# Design review: a minibinder against a DUF1364 family protein

The target is a DUF1364 family protein from Betaproteobacteria, or possibly one domain of it.

Target sequence: MTFRSRSLLDLAHRVTECQVRIPGVCAGHSDHGCEPAHSNQQRHGKGMGHKAADCFHAAACHACHAELDQGSRLTKEERRDYWQAAHERTLQLYFENGWLKVAA

Starting binder: KDRSPYEIDAPLLREMIEDFEDYLEEEREAAEREKNSKLSPRRRLERARRMLRLLRRLFEEAERAAA

Backbone model:
Amino acid sequence: MTFRSRSLLDLAHRVTECQVRIPGVCAGHSDHGCEPAHSNQQRHGKGMGHKAADCFHAAACHACHAELDQGSRLTKEERRDYWQAAHERTLQLYFENGWLKVAA
Amino acid sequence: KDRSPYEIDAPLLREMIEDFEDYLEEEREAAEREKNSKLSPRRRLERARRMLRLLRRLFEEAERAAA
Repeated sequence: MTFRSRSLLDLAHRVTECQVRIPGVCAGHSDHGCEPAHSNQQRHGKGMGHKAADCFHAAACHACHAELDQGSRLTKEERRDYWQAAHERTLQLYFENGWLKVAA
Repeated sequence: KDRSPYEIDAPLLREMIEDFEDYLEEEREAAEREKNSKLSPRRRLERARRMLRLLRRLFEEAERAAA
């Protein structure tokens, strides 16, 4: 069963600085907040016609999100690396800001 | 702003920890194969280990609080 939570994804909108940061693509700051960029890896639940589990996302500006999903500027390995670093930064931000915590 | 935190349950966090563990193993193996040509795998390993340590600490704290 693939994990889904709109309220978890909505945390990305609180992040105003893109965590993906693709050079030449990244808008940097988003006044409207970042978008949740789902992992594109099969190990995270990505398949034909469905997204990875919602816990595997990164806070991204629109331009970086589009590049990760549909762009041609990066190799597959580079996309994976940019997403992974962004995912880790995003989780750290969520916990440090108190937006995410572990249920007792 | 005054927004309640999202509470991730322990089973989901354990899944994410296991995913990070798998990622670390893959990156460690990649770093061994590429150690003579690139340094970026080591930086990714250091970053991921730091995150895993944080997640494990948070998981253990939640378990103690539930005890």

The site on the target spans an exposed strand at Leu100 to Val102, a nonpolar surface including Phe3, Cys55, Phe56, Leu91 and Phe95, and a polar flank including Arg43, His44, Arg80 and Glu88. The 67-residue binder meets it with a short strand and two helices.

All structures and binding effects here are computed predictions, not measurements. Each variant is compared with its parent, the best design so far. Swapped residues always belong to the binder, and the partners they touch to the target.

## 1. Glutamate 7 and glutamate 15 to leucine

Glu7, on the strand, forms a salt bridge with Lys101 and touches Ala103; Glu15, on the first helix, has no lasting contact. Introducing both leucines is predicted to raise binding, and this variant becomes the parent.

Leu7 still rests against Lys101, while Leu15 reaches Phe56. The added nonpolar contact may outweigh the lost charge pairing, though neither swap is tested alone.

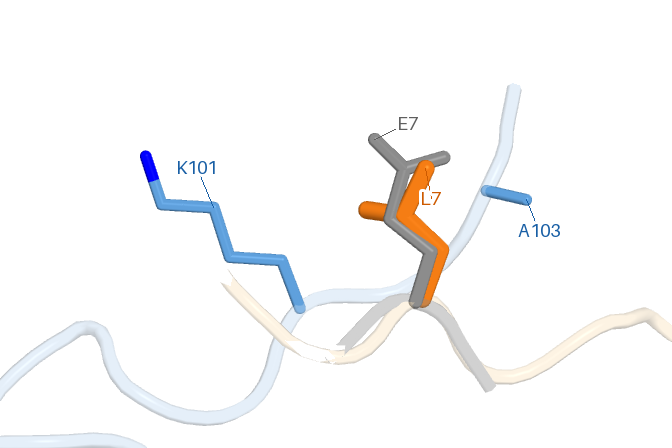
Glutamate 7 to leucine beside target Lys101 and Ala103, with the old side chain gray, the new one orange and target residues blue. Throughout, dashed lines are the polar contacts of just the one model drawn; the text goes by what most predictions agree on, which may be fewer bonds.

## 2. Proline 5 and tyrosine 6 to alanine, alanine 10 to arginine

Pro5 touches Trp99 and Lys101, Tyr6 lies against Ser5, Ser7, Leu8 and Leu100, and Ala10 has no regular partner. Under these swaps, predicted affinity moves upward, and all three are carried forward.

Ala5 retains Lys101, and Arg10 brushes the target's C-terminus. Ala6 touches Ser7 and Leu11 and keeps the backbone hydrogen bonds to Trp99 and Lys101. Smaller side chains may let the strand settle more comfortably.

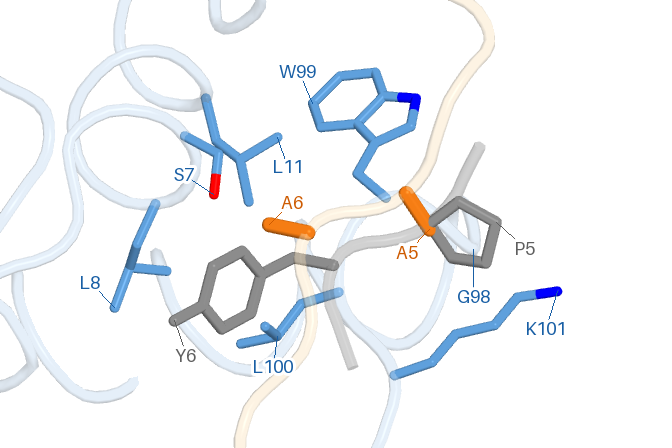
Tyrosine 6 and proline 5 to alanine, near target Ser7, Leu11, Trp99 and Lys101.

## 3. Arginine 47 and methionine 51 to leucine

On the second helix, Arg47 touches Ala85 and forms a salt bridge with Glu88, while Met51 meets Glu88, Leu91 and Gln92. Once both swaps are made, binding is expected to fall far below the parent's.

Both leucines keep those neighbors, but the salt bridge is gone. Covering target Glu88 without a compensating charge is a plausible cost.

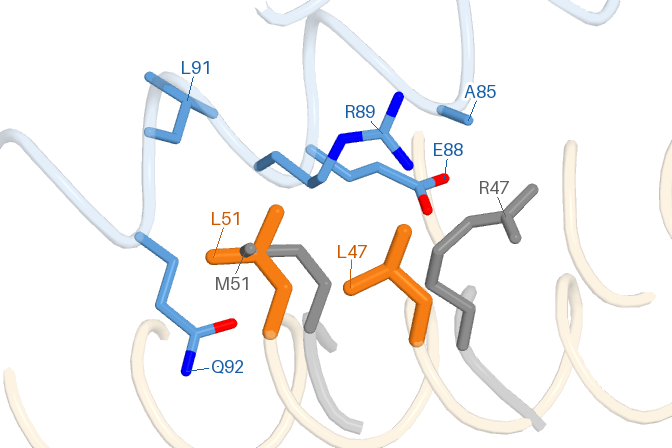
Methionine 51 and arginine 47 to leucine, near target Ala85, Glu88, Leu91 and Gln92.

## 4. Tyrosine 23 to aspartate, glutamate 27 to tyrosine, leucine 54 to serine

On the first helix, Tyr23 lies against Arg80 and Gln84, and Glu27 pairs with Arg80; Leu54, on the second, has no stable contact. In this variant, the modelled interaction is weakened.

Asp23 forms salt bridges with Arg43 and Arg80 but sits near Glu88, and Tyr27 only grazes Asp81. Binder Phe20 also loses His87 and Leu91. Repulsion and lost packing may outweigh the new charge pairs.

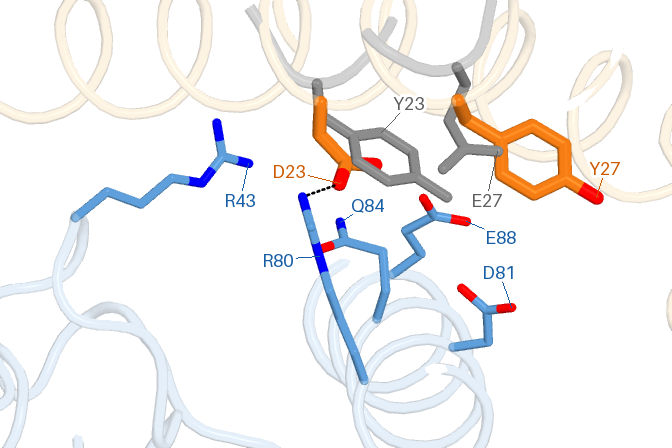
Tyrosine 23 to aspartate and glutamate 27 to tyrosine, near target Arg43, Arg80, Asp81 and Glu88.

## 5. Arginine 47 to leucine, leucine 55 to methionine, phenylalanine 59 to leucine

Along the second helix, Arg47 pairs with Glu88, Leu55 touches Phe95, and Phe59 has no lasting partner. Introducing these swaps is predicted to lower binding.

Leu47 only skims Ala85, Glu88 and Arg89, and neither Met55 nor Leu59 holds a contact. The missing arginine is again a suspect.

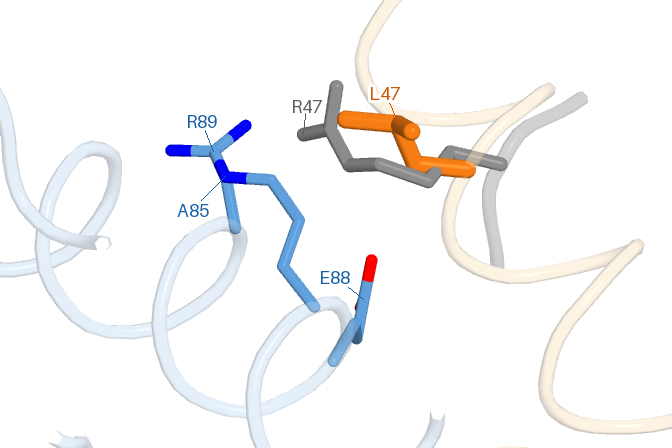
Arginine 47 to leucine, near target Ala85, Glu88 and Arg89.

## 6. Tyrosine 23 to aspartate, leucine 55 to methionine

Tyr23 rests on Arg80 and Gln84, and Leu55 on Phe95. Under this pair of swaps, computed affinity moves downward.

Asp23 pairs with Arg43 but again approaches Glu88, while Met55 only brushes Phe95. A small acid probably suits this patch of mixed charge less well than a broad, neutral ring.

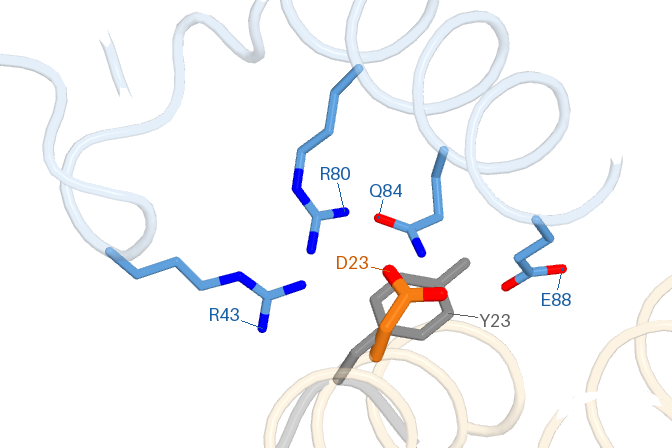
Tyrosine 23 to aspartate, near target Arg43, Arg80, Gln84 and Glu88.

## 7. Arginine 47 to leucine, leucine 54 to serine

Arg47 contacts Ala85 and Glu88, whereas Leu54 has no regular partner. Once these swaps are in place, binding is expected to decrease sharply relative to the parent.

Leu47 makes only glancing contacts, and Ser54 holds none. Besides the lost salt bridge, serine's low helix propensity may contribute.

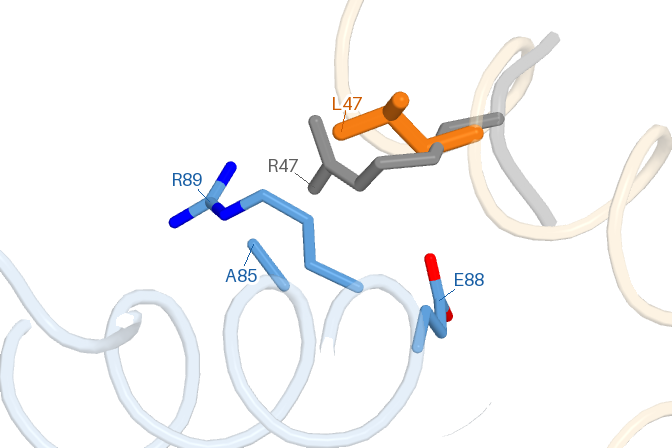
Arginine 47 to leucine, beside target Ala85, Glu88 and Arg89.

## 8. Arginine 10 to asparagine, glutamate 26 to glutamine

On the first helix, Arg10 brushes Val102, Ala103 and Ala104, and Glu26 forms salt bridges with Arg43 and Arg80. In this variant, the predicted interaction is greatly weakened.

Asn10 remains peripheral, and Gln26 holds neither arginine. Glutamine is about the size of glutamate, so lost charge is a likely cause, although the swap at position 10 may share the blame.

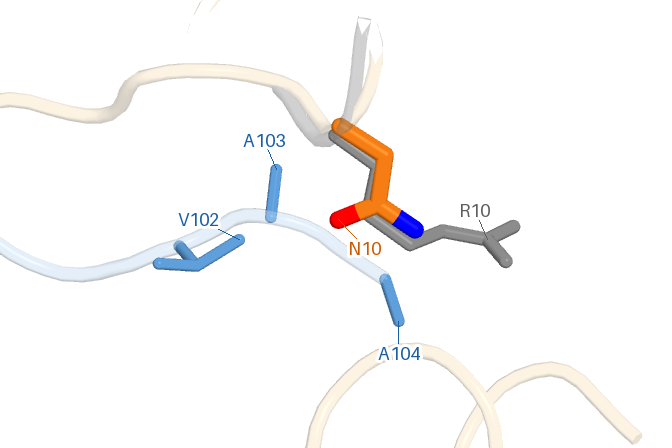
Arginine 10 to asparagine, near target Val102, Ala103 and Ala104.

## 9. Aspartate 19 to methionine, leucine 58 to lysine

Asp19, on the first helix, pairs with Arg43, hydrogen-bonds to His44 and touches Phe56; Leu58, on the second, meets Phe95. Introducing both swaps is predicted to leave binding about the same, so the parent stays.

Met19 lies against the same three residues, and Lys58 still reaches Phe95. Packing by long, flexible side chains may make up for what is lost.

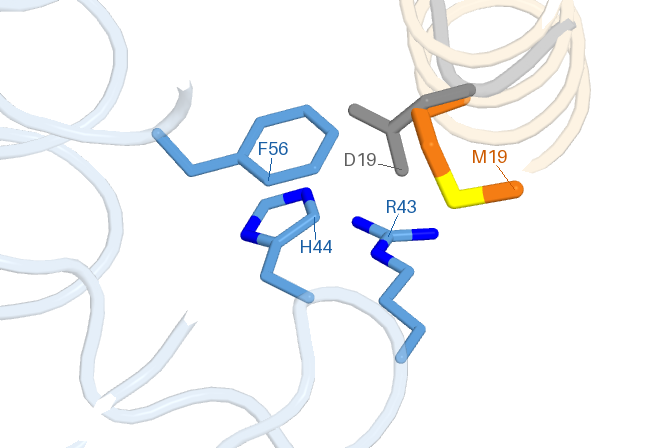
Aspartate 19 to methionine, near target Arg43, His44 and Phe56.

## 10. Arginine 10 to glycine, tyrosine 23 to valine, methionine 51 to isoleucine

Arg10 skims the target's C-terminus, Tyr23 touches Arg80 and Gln84, and Met51 spans Glu88, Leu91 and Gln92. Under these swaps, modelled affinity declines.

Gly10 holds no contact, Val23 keeps only Gln84, and Ile51 only Glu88. Shorter reach may be responsible, along with the lower helix propensity of the new residues.

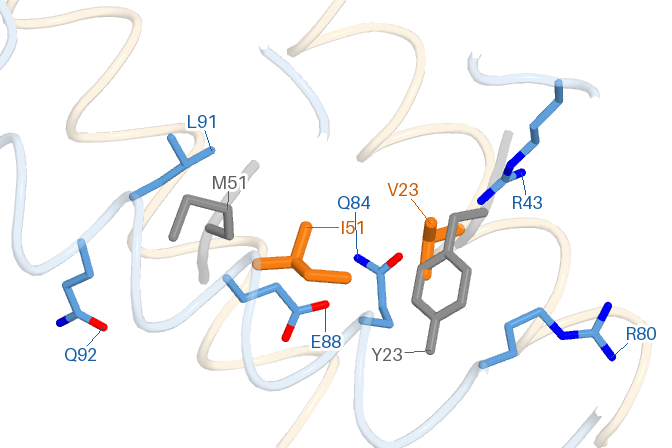
Methionine 51 to isoleucine and tyrosine 23 to valine, near target Arg80, Gln84, Glu88, Leu91 and Gln92.

## 11. Leucine 55 to methionine, phenylalanine 59 to leucine

Leu55 touches Phe95, and Phe59 has no stable target contact. Once this pair is swapped, binding is expected to increase, and the variant becomes the parent.

Met55 only grazes Phe95 and Leu59 stays off the target, but binder Leu54 now settles against Phe95. The contacts explain little, and the helices may simply pack better. Variant 5 differs only by arginine 47 to leucine, which isolates that swap as unfavorable in the predictions.

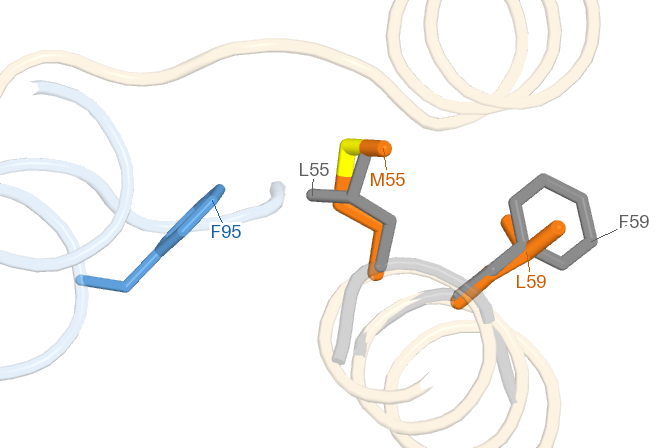
Leucine 55 to methionine and phenylalanine 59 to leucine, with target Phe95.

## 12. Leucine 12 to phenylalanine, methionine 16 to threonine, methionine 51 to alanine

Leu12 touches Phe3 and Cys55; Met16 touches Cys55, Phe56 and Leu91; and Met51 touches Leu91 and Gln92. In this variant, the computed interaction is much weaker.

No reliable bound arrangement emerges, so new contacts cannot be assigned. Enlarging one central side chain while shrinking two may spoil the nonpolar fit.

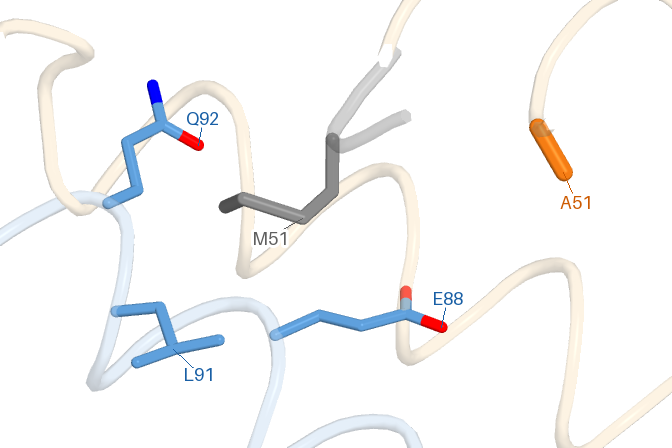
Methionine 51 to alanine, with the variant superimposed on the parent's pose, near target Glu88, Leu91 and Gln92.

## 13. Lysine 1 to asparagine, aspartate 19 to leucine, leucine 58 to serine

Lys1 has no regular partner, Asp19 engages Arg43, His44 and Phe56, and Leu58 meets Phe95. Introducing these swaps is predicted to lower binding greatly.

Asn1 brushes Lys101, and Ser58 still touches Phe95. Unlike methionine, Leu19 keeps only Phe56, and binder Leu15 and Phe20 lose packing too. Leucine may lack the reach needed here, while serine offers little nonpolar surface.

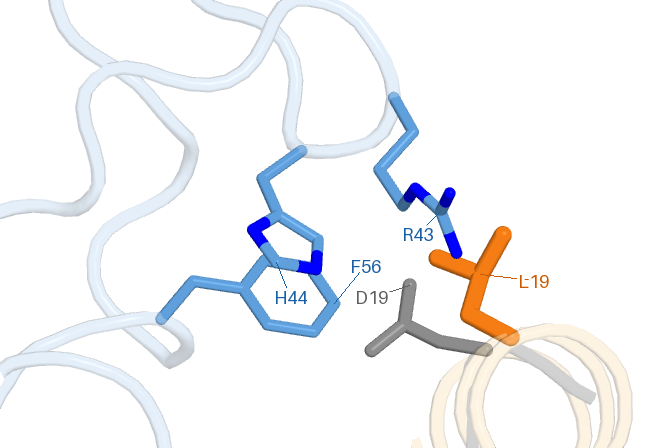
Aspartate 19 to leucine, near target Arg43, His44 and Phe56.

## 14. Aspartate 19 to valine, tyrosine 23 to aspartate, alanine 48 to valine

Asp19 contacts Arg43, His44 and Phe56, Tyr23 contacts Arg80 and Gln84, and Ala48 grazes Glu88. Under these swaps, predicted affinity drops.

Val19 keeps only Phe56, Asp23 pairs with Arg43 close to Glu88, and Val48 adds no contact. Binder Glu26 loses both salt bridges, suggesting a disturbed charge network.

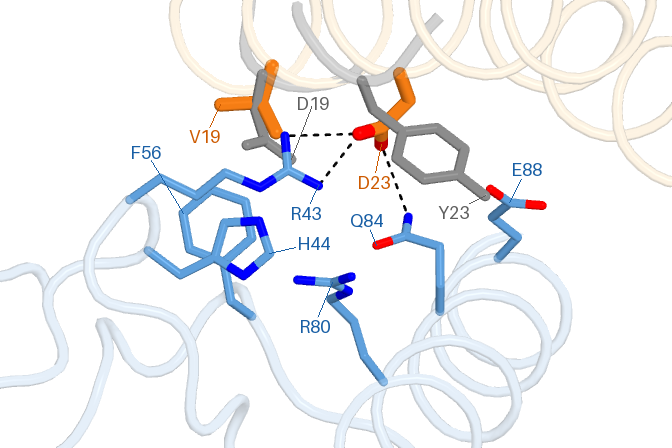
Aspartate 19 to valine and tyrosine 23 to aspartate, near target Arg43, His44, Phe56, Arg80 and Glu88.

## 15. Aspartate 9 to methionine, tyrosine 23 to aspartate

Asp9, between strand and helix, skims Val102 and Ala103, while Tyr23 lies on Arg80 and Gln84. Once both are swapped, binding is expected to fall steeply relative to the parent.

Met9 rests on Ala103, and Asp23 again gains Arg43 while facing Glu88. Repulsion may contribute, but the contacts do not explain the size of the drop.

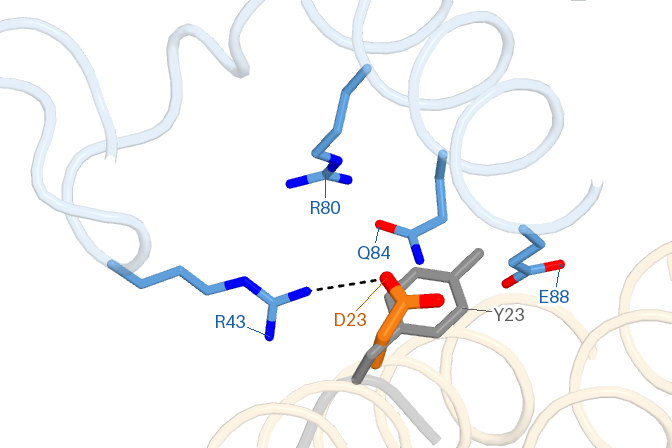
Tyrosine 23 to aspartate, beside target Arg43, Arg80, Gln84 and Glu88.

## 16. Aspartate 2 to asparagine, tyrosine 23 to aspartate, arginine 47 to histidine

Asp2 brushes Arg14, and Tyr23 touches Arg80 and Gln84. In this parent, Arg47 lies against Ala85 and Glu88, near Arg89, without a salt bridge. In the variant, the modelled interaction is weakened.

Asn2 holds no contact, Asp23 pairs with Arg43 and Arg80, and His47 hydrogen-bonds to Glu88 and Gln92. These bonds apparently fail to offset the acid near Glu88 and reduced packing by binder Phe20.

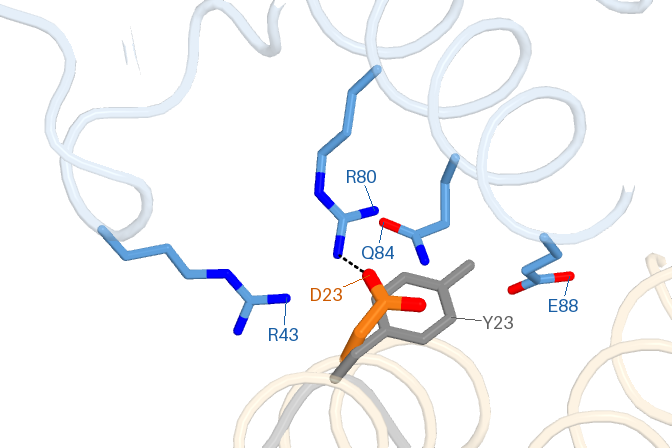
Tyrosine 23 to aspartate, among target Arg43, Arg80, Gln84 and Glu88.

## 17. Alanine 48 to valine, leucine 58 to serine

Ala48 grazes Glu88, and Leu58 rests on Phe95. Introducing this pair is predicted to lower binding sharply.

Val48 stays marginal, and Ser58 only skims Phe95 and Val102. Since the lysine-bearing variant holds level, position 58 may need a substantial carbon chain, though valine could also strain the helix.

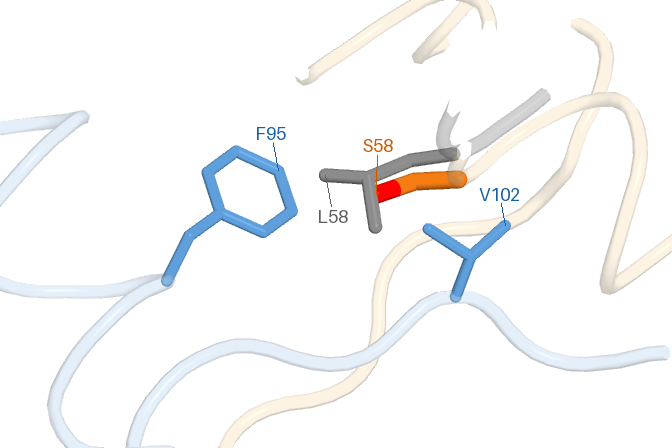
Leucine 58 to serine, near target Phe95 and Val102.

## 18. Arginine 47 to leucine, leucine 54 to serine

The swaps of variant 7 return on a parent where Arg47 touches Ala85 and Glu88, and Leu54 touches Phe95. Under them, computed affinity moves far downward.

Neither new residue keeps a lasting contact. This parent has no salt bridge at Arg47 to lose, so arginine's reach may matter alongside its charge.

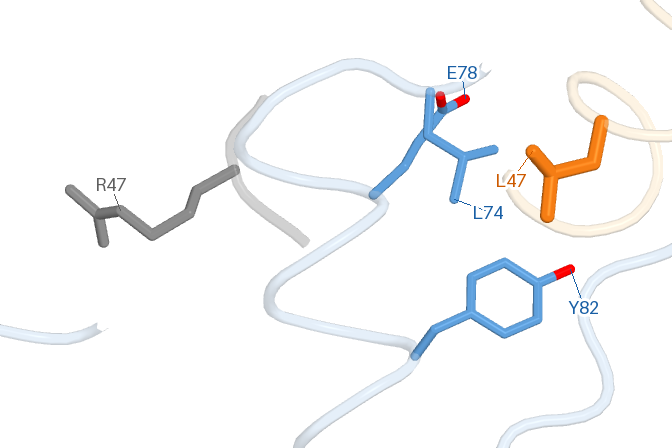
Arginine 47 to leucine, with the parent superimposed on the variant's pose, showing target Leu74, Glu78 and Tyr82.

## The resulting design

Variant 11 is the best overall, with predicted binding far better than the start. It carries Ala5, Ala6, Leu7, Arg10, Leu15, Met55 and Leu59, accumulated from variants 1, 2 and 11.

Final binder: KDRSAALIDRPLLRLMIEDFEDYLEEEREAAEREKNSKLSPRRRLERARRMLRLMRRLLEEAERAAA

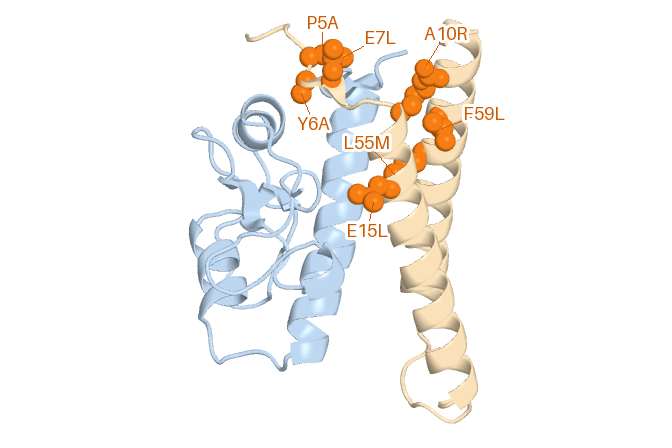
The final complex, with the target pale blue, the binder pale orange and side chains that differ from the start as orange spheres.

## What this target wants

The predictions favor a binder strand whose backbone at positions 6 and 8 pairs with target Trp99, Lys101 and Ala103; alanine suffices at 5 and 6. They favor nonpolar side chains at binder positions 12, 15, 16, 20 and 51, covering target Phe3, Cys55, Phe56 and Leu91, and leucines at 54 and 58 against Phe95. Some of these roles, including those of binder Ile8 and Phe20, rest on modelled contacts alone.

On the polar flank, the favored binder has glutamate at 26 for Arg43 and Arg80, tyrosine at 23 against Arg80 and Gln84, and arginine at 47 along Ala85 and Glu88. Position 19 appears to need a side chain that engages Arg43 and His44, as aspartate and methionine do.

The predictions argue most directly against leucine at 47. They also disfavor variants with aspartate at 23, leucine or valine at 19, glutamine at 26, shorter side chains at 16 or 51, or serine at 54 or 58, although each of those is seen only alongside other swaps.